Interviewer: What is the target, and where does the binder sit?

Designer: It is a reverse transcriptase/retrotransposon-derived protein with an RNase H-like domain, from Austropuccinia psidii MF-1. A nanobody is modelled against its strands and neighbouring loops and helices. All structures and effects on binding here come from computation, not measurement.

Interviewer: Numbering runs sequentially along each chain. The target is: MTVDRVKAFDSLTEALTTAPLLLMPDFKLPFKLYIEASGDGLGAALHQAQIINDKSVEGPICFISRQIKPTEAIYGASQMACLCLVWALEKLNYFLEGCVFEVITDCTAVK

The starting nanobody is: QWQLVESGGGLVQAGGSLRLSCTASGFDFSISYMGWYRQTAGNEREWVAFIFKGGSPYYADSVKGRFTISRDNAKNTVYLQMNSLKPEDTAVYYCAATPTGISPDDLNYYYWGQGTPVTVSS

Here is the predicted structure of the unmutated complex.
Amino acid sequence: MTVDRVKAFDSLTEALTTAPLLLMPDFKLPFKLYIEASGDGLGAALHQAQIINDKSVEGPICFISRQIKPTEAIYGASQMACLCLVWALEKLNYFLEGCVFEVITDCTAVK
Amino acid sequence: QWQLVESGGGLVQAGGSLRLSCTASGFDFSISYMGWYRQTAGNEREWVAFIFKGGSPYYADSVKGRFTISRDNAKNTVYLQMNSLKPEDTAVYYCAATPTGISPDDLNYYYWGQGTPVTVSS
């Protein structure tokens, strides 16, 4: 057994014992996109409410982040929030293209 | 060696308050997205709140206005302040982390604590 196969086995075992709880996307249902723009970076969390056992349950689909570029460090709060939204929409286009979604943020300039 | 340790659960009367804590070790807390989930017997875990590494909090509709999530990166701790508690809030509460959220191409895992039970009596 090579070192690579031992690492693969250990990674599979860890994944089974730490069980990710990310939902599988249902493209027939609306998404919820939560965003944060801060001086340290941009963040987005994609959620969806799904009907599981006749109950609506909201949970995460994925999380993305990136660092602020030097040229972006001088942006004001409203510009940073808009930058964050555009970035998140571009990165999550696979999930959001042609789907209904709601953007959730504490920045009123984006709403 | 991930570890998330929840504390602060217990028995409380309806209308009362509790503050849950979750202390993290074995990963970089300051770059992690942190969240709280809860589970009643026979049901799926329900998202309650999460907080971005920069401190922006978000809540499930069922707890908005009553619960407050916060974080202290110096103490590697996330908190859930639960006010105006209802019997429907009775559950085991779990802390969750996504410790590798700084690259858009990384796969992220949620890791869980062992849970802290909360019982709200009427």
């Amino acid at each position: 057994m090579t070192v690579d196969r031992v690492k693969a086995f250990d990674s599979l075992t860890e994944a089974l014992t730490t069980a990710p709880l990310l939902l599988m996307p249902d493209f027939k249902l609306p998404f919820k996109l939560y965003i944060e723009a801060s001086g340290d970076g941009l963040g987005a969390a994609l959620h969806q409410a799904q009907i599981i056992n006749d109950k609506s349950v909201e949970g995460p689909i994925c999380f993305i982040s990136r660092q602020i570029k030097p040229t972006e460090a001088i942006y004001g709060a409203s510009q940073m929030a808009c930058l964050c939204l555009v970035w998140a929409l571009e990165k999550l286009n696979y999930f959001l293209e042609g789907c209904v979604f709601e953007v959730i943020t504490d920045c009123t300039a984006v709403k | 060696q991930w570890q998330l340790v929840e504390s602060g659960g217990g028995l409380v009367q309806a209308g009362g308050s509790l503050r849950l804590s979750c202390t993290a070790s074995g990963f970089d807390f300051s770059i992690s997205y942190m969240g709280w989930y809860r589970q009643t017997a026979g049901n799926e875990r329900e998202w309650v709140a999460f907080i971005f590494k920069g401190g922006s909090p978000y809540y499930a509709d069922s707890v908005k206005g009553r619960f407050t999530i916060s974080r202290d990166n110096a103490k590697n701790t996330v908190y859930l302040q639960m006010n105006s508690l209802k019997p429907e809030d009775t559950a085991v509460y779990y802390c969750a982390a996504t410790p590798t959220g700084i690259s858009p191409d990384d796969l992220n895992y949620y890791y869980w604590g062992q849970g802290t039970p909360v019982t709200v009596s009427s």

What does Lys53Pro do in the binder's CDR2, where lysine only grazes target Glu36?

Designer: Computed binding goes up, and the edit stays. Proline grazes target Glu36 and Asp40. Binder Tyr33 gains a hydrogen bond to target Ala44's backbone, while binder Tyr58 loses one to target Ile35's. Proline may stiffen the loop helpfully.

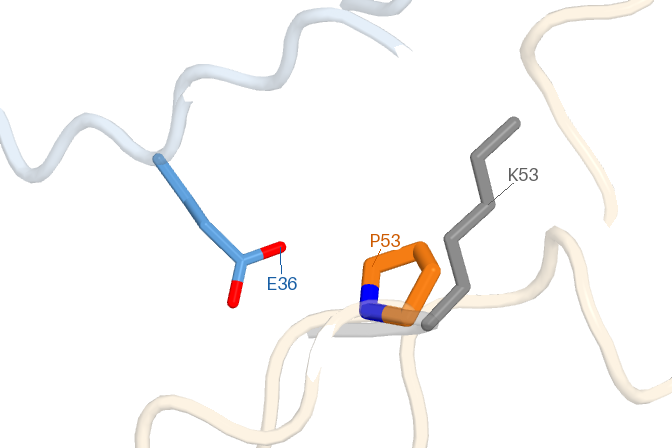
Lys53Pro near target Glu36, with the old side chain gray, the new orange and target residues blue. Throughout, dashed lines are the polar contacts of just the one model drawn; the text follows the consensus of the predictions, so the two can differ.

Interviewer: In CDR3, binder Thr100 hydrogen-bonds to target Ser65. What about Thr100Ser?

Designer: It ranks about level with the best design so far, so threonine stays. Serine's hydroxyl makes the same bond, probably explaining the tie.

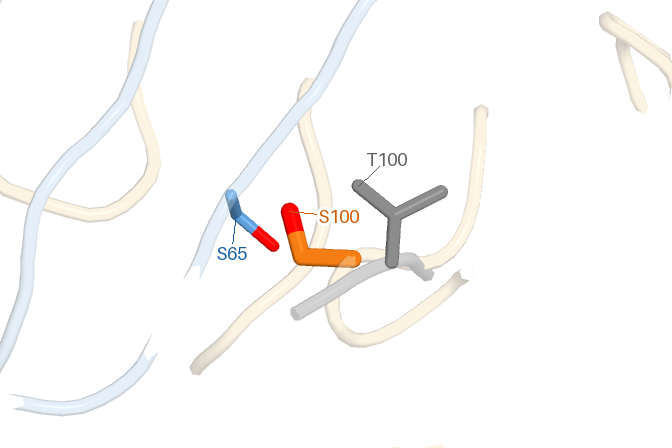
Thr100Ser beside target Ser65.

Interviewer: Binder Phe52, in CDR2, lies against target strand residues Tyr34, Ile35, Glu36, Gly43 and Ala44. How does Phe52Gln fare?

Designer: It is predicted to bind far worse, with no reliable placement. A flexible, polar amide probably cannot replace the ring's broad packing.

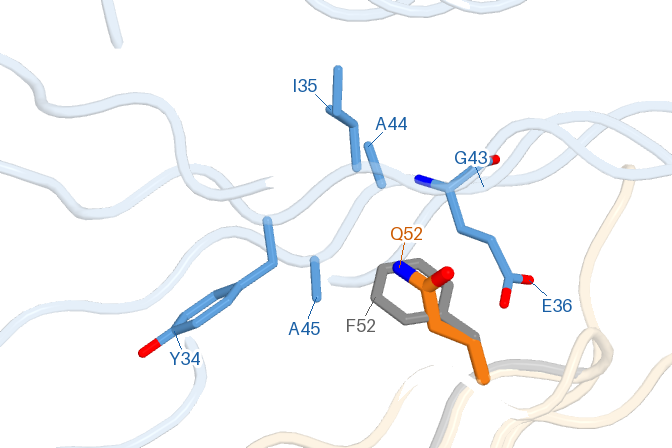
Phe52Gln overlaid on the earlier pose, near target Tyr34, Glu36 and Gly43.

Interviewer: And Phe50Arg, replacing a CDR2 ring that touches target Tyr34, Ala45 and His47?

Designer: Computed binding drops sharply, and the pose is uncertain. Burying a charge in this largely nonpolar patch is likely costly.

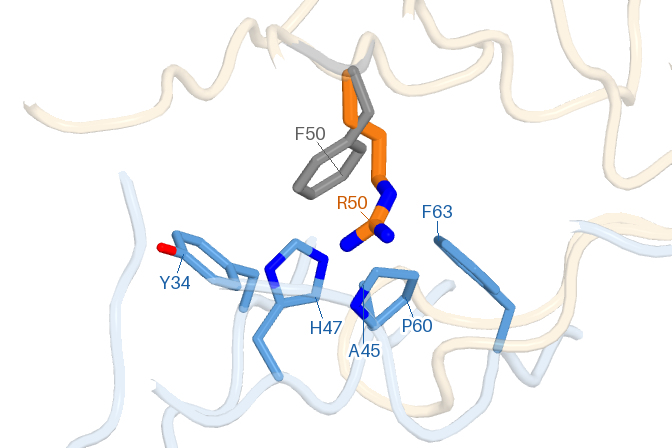
Phe50Arg overlaid on the earlier pose, near target Tyr34, Ala45 and His47.

Interviewer: Binder Ser103, in CDR3, has no lasting target contact. What happens with Ser103Gly?

Designer: The design ranks better and is carried forward. Glycine makes no steady contact either, but binder Pro104 now rests against target Lys91. Glycine's backbone freedom may help the loop settle.

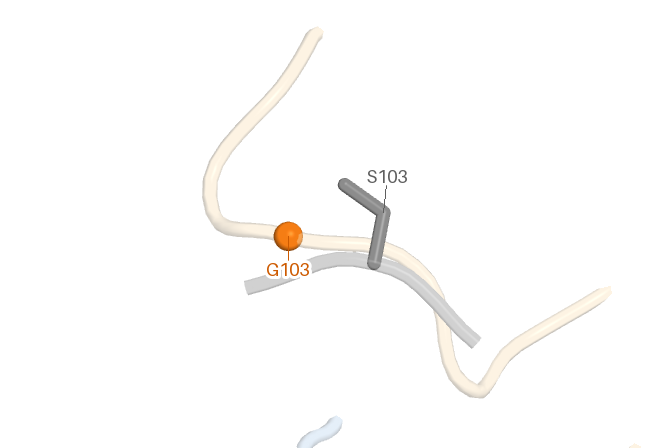
Ser103Gly, with the old binder overlaid on the new pose.

Interviewer: What about Thr98Ser, where the CDR3 threonine touches target Phe63?

Designer: Computed binding goes down. Serine loses that contact, and binder Pro104 leaves target Lys91, although binder Tyr111 meets target Thr18. Threonine's methyl group probably supplies useful packing.

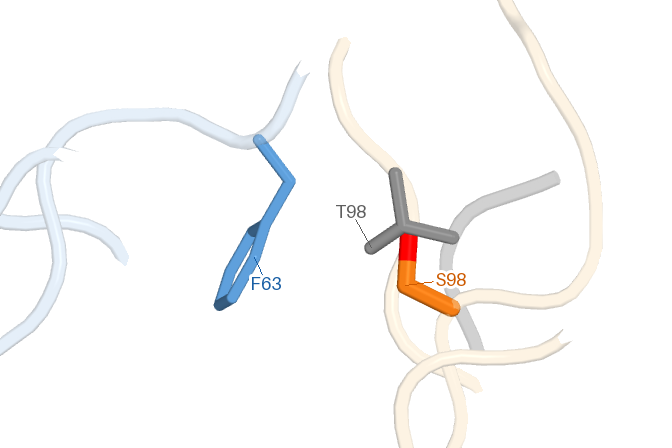
Thr98Ser beside target Phe63.

Interviewer: Binder Tyr110, also in CDR3, contacts target Leu21 and Phe63. Does Tyr110Phe matter?

Designer: Predicted binding hardly changes, so tyrosine stays. Phenylalanine meets target Leu22, Pro60 and Phe63, suggesting that a ring suffices on this hydrophobic surface.

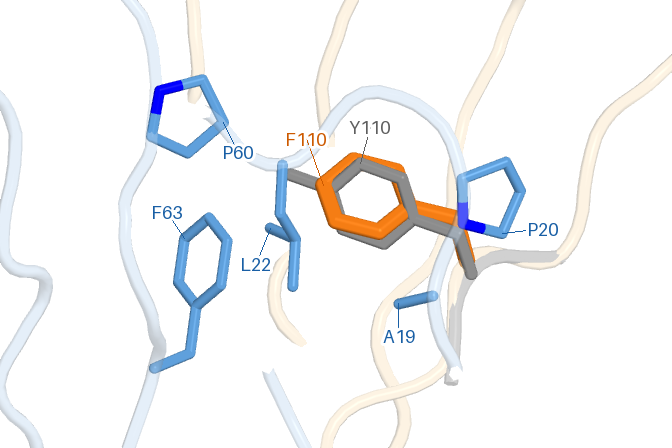
Tyr110Phe near target Leu22, Pro60 and Phe63, with the old binder overlaid on the new pose.

Interviewer: In CDR2, binder Tyr58 leans on target Tyr34 and Ile104. What does Tyr58His do?

Designer: It ranks about the same and is not adopted. Histidine touches only target Tyr34, but that contact between rings may be enough.

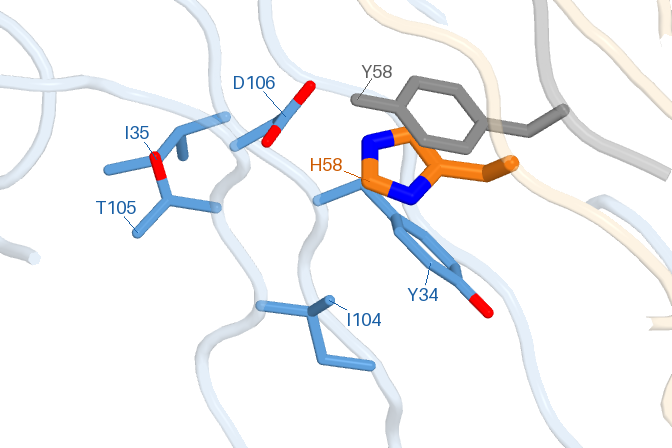
Tyr58His near target Tyr34 and Ile104.

Interviewer: And Tyr58Asp, replacing the same ring?

Designer: That ranks far worse, with no dependable pose. Aspartate is short and lacks a ring, and its charge might be repelled by nearby target Asp106.

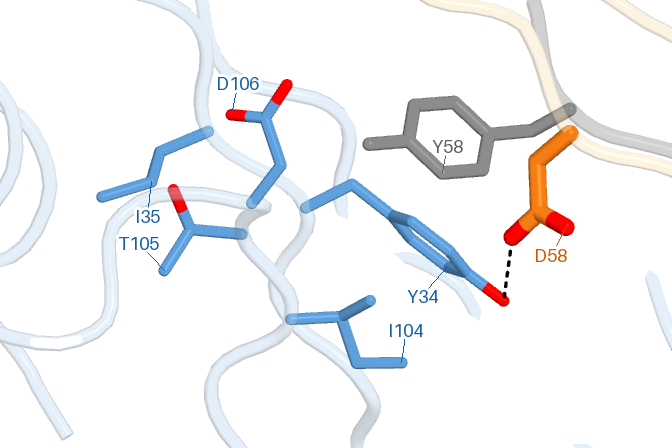
Tyr58Asp near target Tyr34, Ile104 and Asp106.

Interviewer: Binder Pro99, in CDR3, makes no consistent contact. How does Pro99Leu do?

Designer: It is predicted to bind better and becomes the best design so far. Leucine has no steady contact either, but the pose shifts: binder Tyr33 packs against target Ala44, and binder Thr100 against target Phe63 and Ile64, while binder Pro104 leaves target Lys91. Releasing proline's constraint may let its neighbours fit closer.

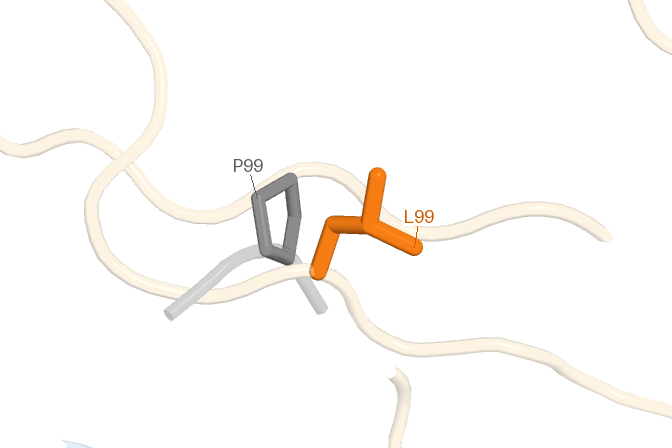
Pro99Leu in close-up.

Interviewer: What about Phe52Tyr, adding a hydroxyl to the ring on the target's strands?

Designer: Computed binding falls steeply, and no trustworthy pose emerges. There may be no room for a hydroxyl, or no partner for it once buried.

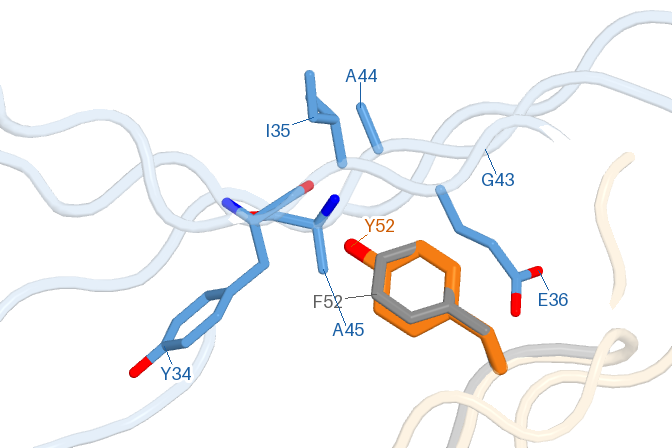
Phe52Tyr overlaid on the earlier pose, near target Tyr34, Gly43 and Ala44.

Interviewer: The backbone of binder Gly55, in CDR2, hydrogen-bonds to target Glu36. And Gly55Arg?

Designer: The design ranks far worse and cannot be placed reliably. Although arginine could pair with glutamate, this turn probably needs glycine's small size or unusual backbone angles.

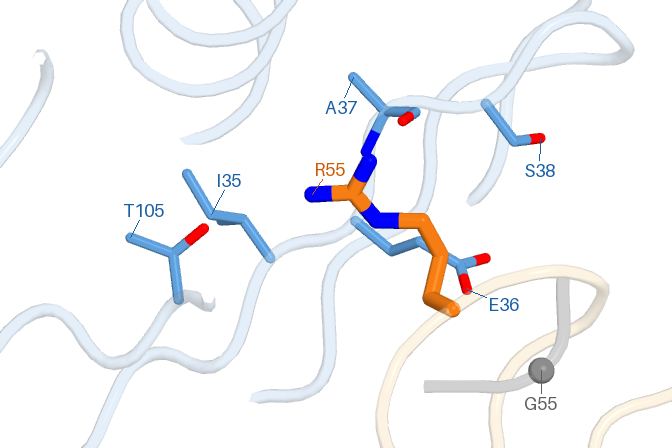
Gly55Arg overlaid on the earlier pose, near target Glu36 and Ser38.

Interviewer: How about Phe52Ala, at the ring spanning target Tyr34 and Gly43?

Designer: It is predicted to bind much worse, with its position unresolved. A methyl group likely leaves the ring's space unfilled.

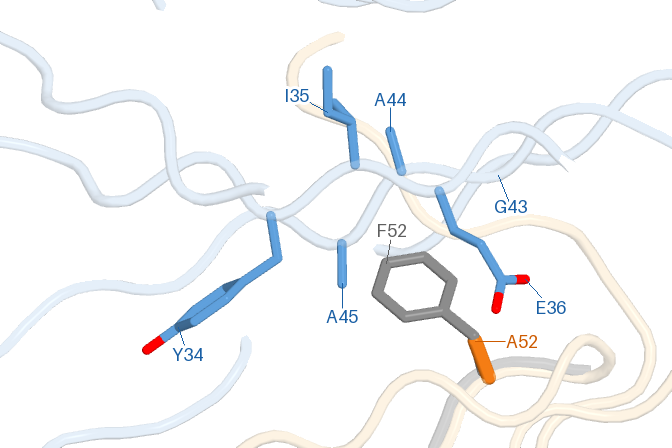
Phe52Ala overlaid on the earlier pose, near target Tyr34, Gly43 and Ala44.

Interviewer: What does Tyr58Lys do, where tyrosine touches target Tyr34 and Ile104?

Designer: Computed binding goes down a long way. The pose moves, and lysine retains only target Tyr34. Binder Tyr110 gains packing with target Phe63, while binder Tyr33 loses its packing with target Ala44. Histidine also keeps only target Tyr34, so an uncharged, flat ring seems to be what matters.

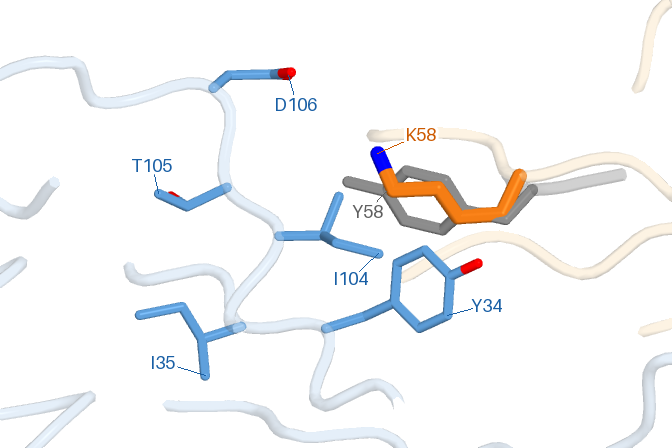
Tyr58Lys near target Tyr34 and Ile104.

Interviewer: Binder Pro53 just brushes target Glu36. What happens with Pro53Asp?

Designer: It ranks far worse. Aspartate skims target Glu36 and Ser38 in a shifted pose, and binder Thr100 loses its contacts with target Phe63, Ile64 and Ser65. Binder Asp106 gains hydrogen bonds to target Ser65 and Trp87 and a salt bridge to target Lys91, which do not compensate. Repulsion from target Glu36 may drive the shift.

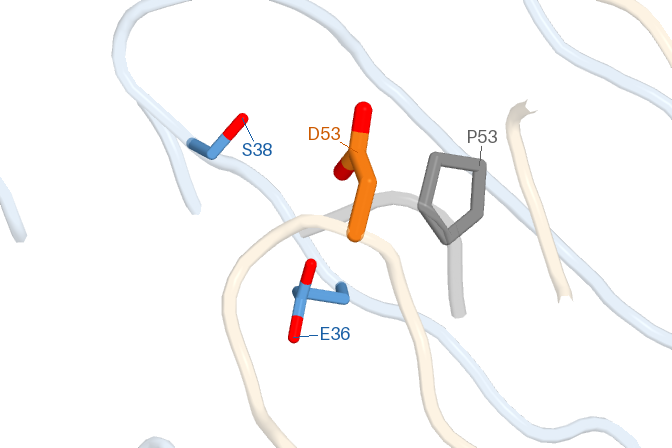
Pro53Asp near target Glu36 and Ser38.

Interviewer: And Phe52Trp, enlarging the ring that lies across the target's strands?

Designer: Predicted binding is far weaker. Tryptophan touches the same residues, but the binder moves. The backbones of its Gly55 and Ser56 lose hydrogen bonds to target Glu36, and its Tyr33 stops packing against target Ala44. The extra bulk probably displaces CDR2.

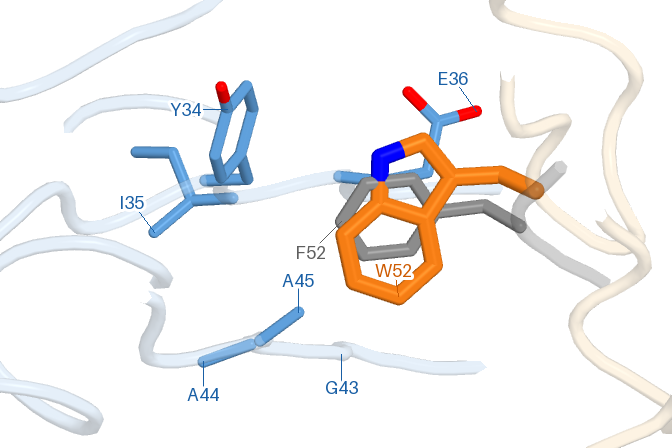
Phe52Trp near target Tyr34, Glu36 and Ala44.

Interviewer: In CDR3, binder Asn108 hydrogen-bonds to target Phe63's backbone. What about Asn108Pro?

Designer: Computed binding holds about steady, and asparagine stays. Proline makes no lasting contact, so the bond may contribute little, or added rigidity may offset its loss.

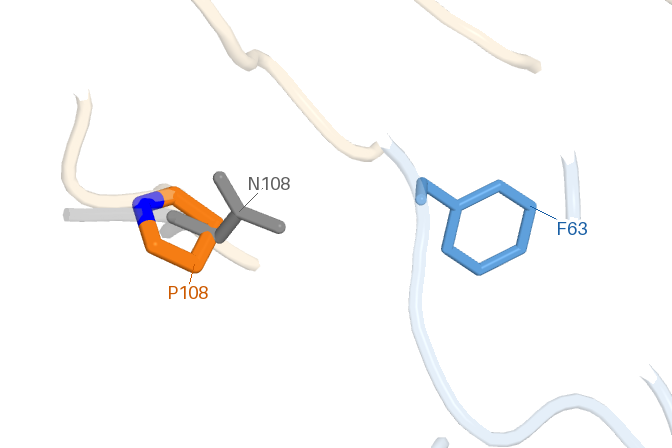
Asn108Pro near target Phe63.

Interviewer: With binder Leu99 in place, its Tyr58 still touches target Tyr34 and Ile104. How does Tyr58His fare here?

Designer: Again it ranks about level, and tyrosine remains. Histidine keeps only target Tyr34, and binder Ser56 loses a hydrogen bond to target Glu36. The smaller ring still appears adequate.

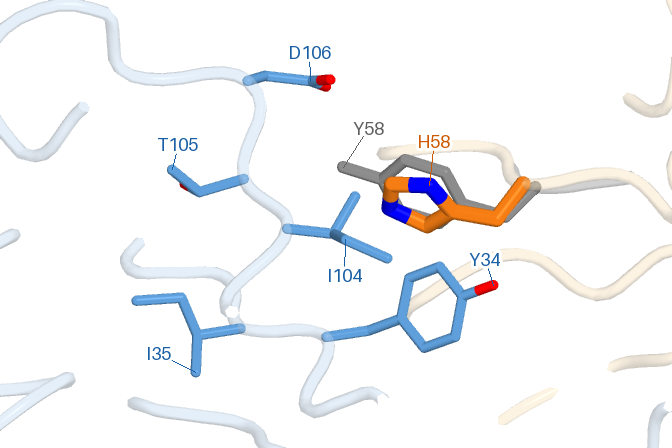
Tyr58His beside target Tyr34 and Ile104.

Interviewer: What about Phe52Ile, putting a branched hydrophobic side chain on the patch around target Tyr34 and Gly43?

Designer: It is predicted to bind far worse, without a convincing pose. Hydrophobicity alone seems insufficient, and the site probably needs phenylalanine's flat shape and size.

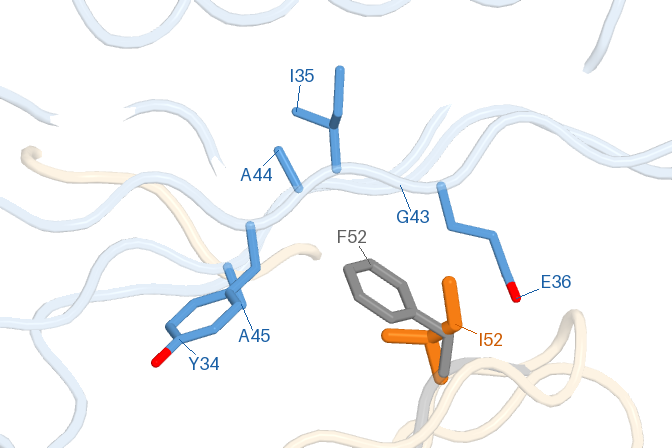
Phe52Ile overlaid on the earlier pose, near target Tyr34, Gly43 and Ala44.

Interviewer: Which design is best overall?

Designer: Lys53Pro + Pro99Leu + Ser103Gly, which ranks far better than the start and has a confidently predicted interface. Its sequence is: QWQLVESGGGLVQAGGSLRLSCTASGFDFSISYMGWYRQTAGNEREWVAFIFPGGSPYYADSVKGRFTISRDNAKNTVYLQMNSLKPEDTAVYYCAATLTGIGPDDLNYYYWGQGTPVTVSS

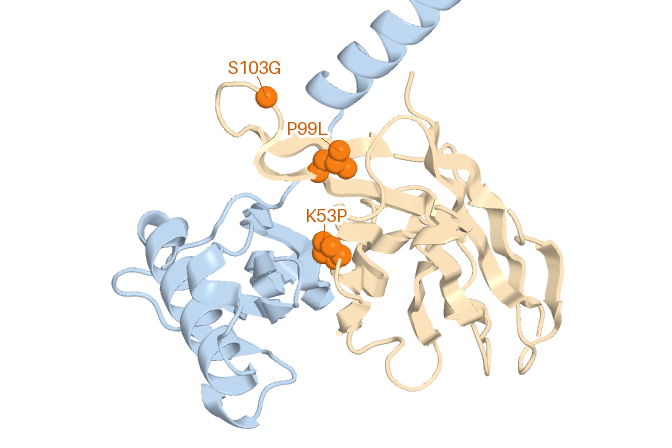
The final complex, with the target pale blue, the binder pale orange and side chains differing from the start as orange spheres.

Interviewer: What does this target want from a binder?

Designer: The predictions favor CDR2 aromatics on the target's strands: binder Phe50, specifically phenylalanine at 52, and tyrosine or histidine at 58. Binder Gly54, Gly55 and Ser56 hold target Glu36 through backbone hydrogen bonds. Around target Phe63 to Ser65, binder Tyr33 packs and hydrogen-bonds, Thr98 appears to need its methyl, and position 100 accepts threonine or serine. Binder position 110 takes tyrosine or phenylalanine. Framework residues also take part, including binder Trp47 against target His47 and binder Glu46 pairing with target Lys55, though no edit tests them.

The predicted gains come from loop positions with little direct contact, probably through backbone shape. The edits to avoid are replacing binder Phe52, adding charge at binder positions 50 or 58, and placing aspartate at 53 or arginine at 55 beside target Glu36.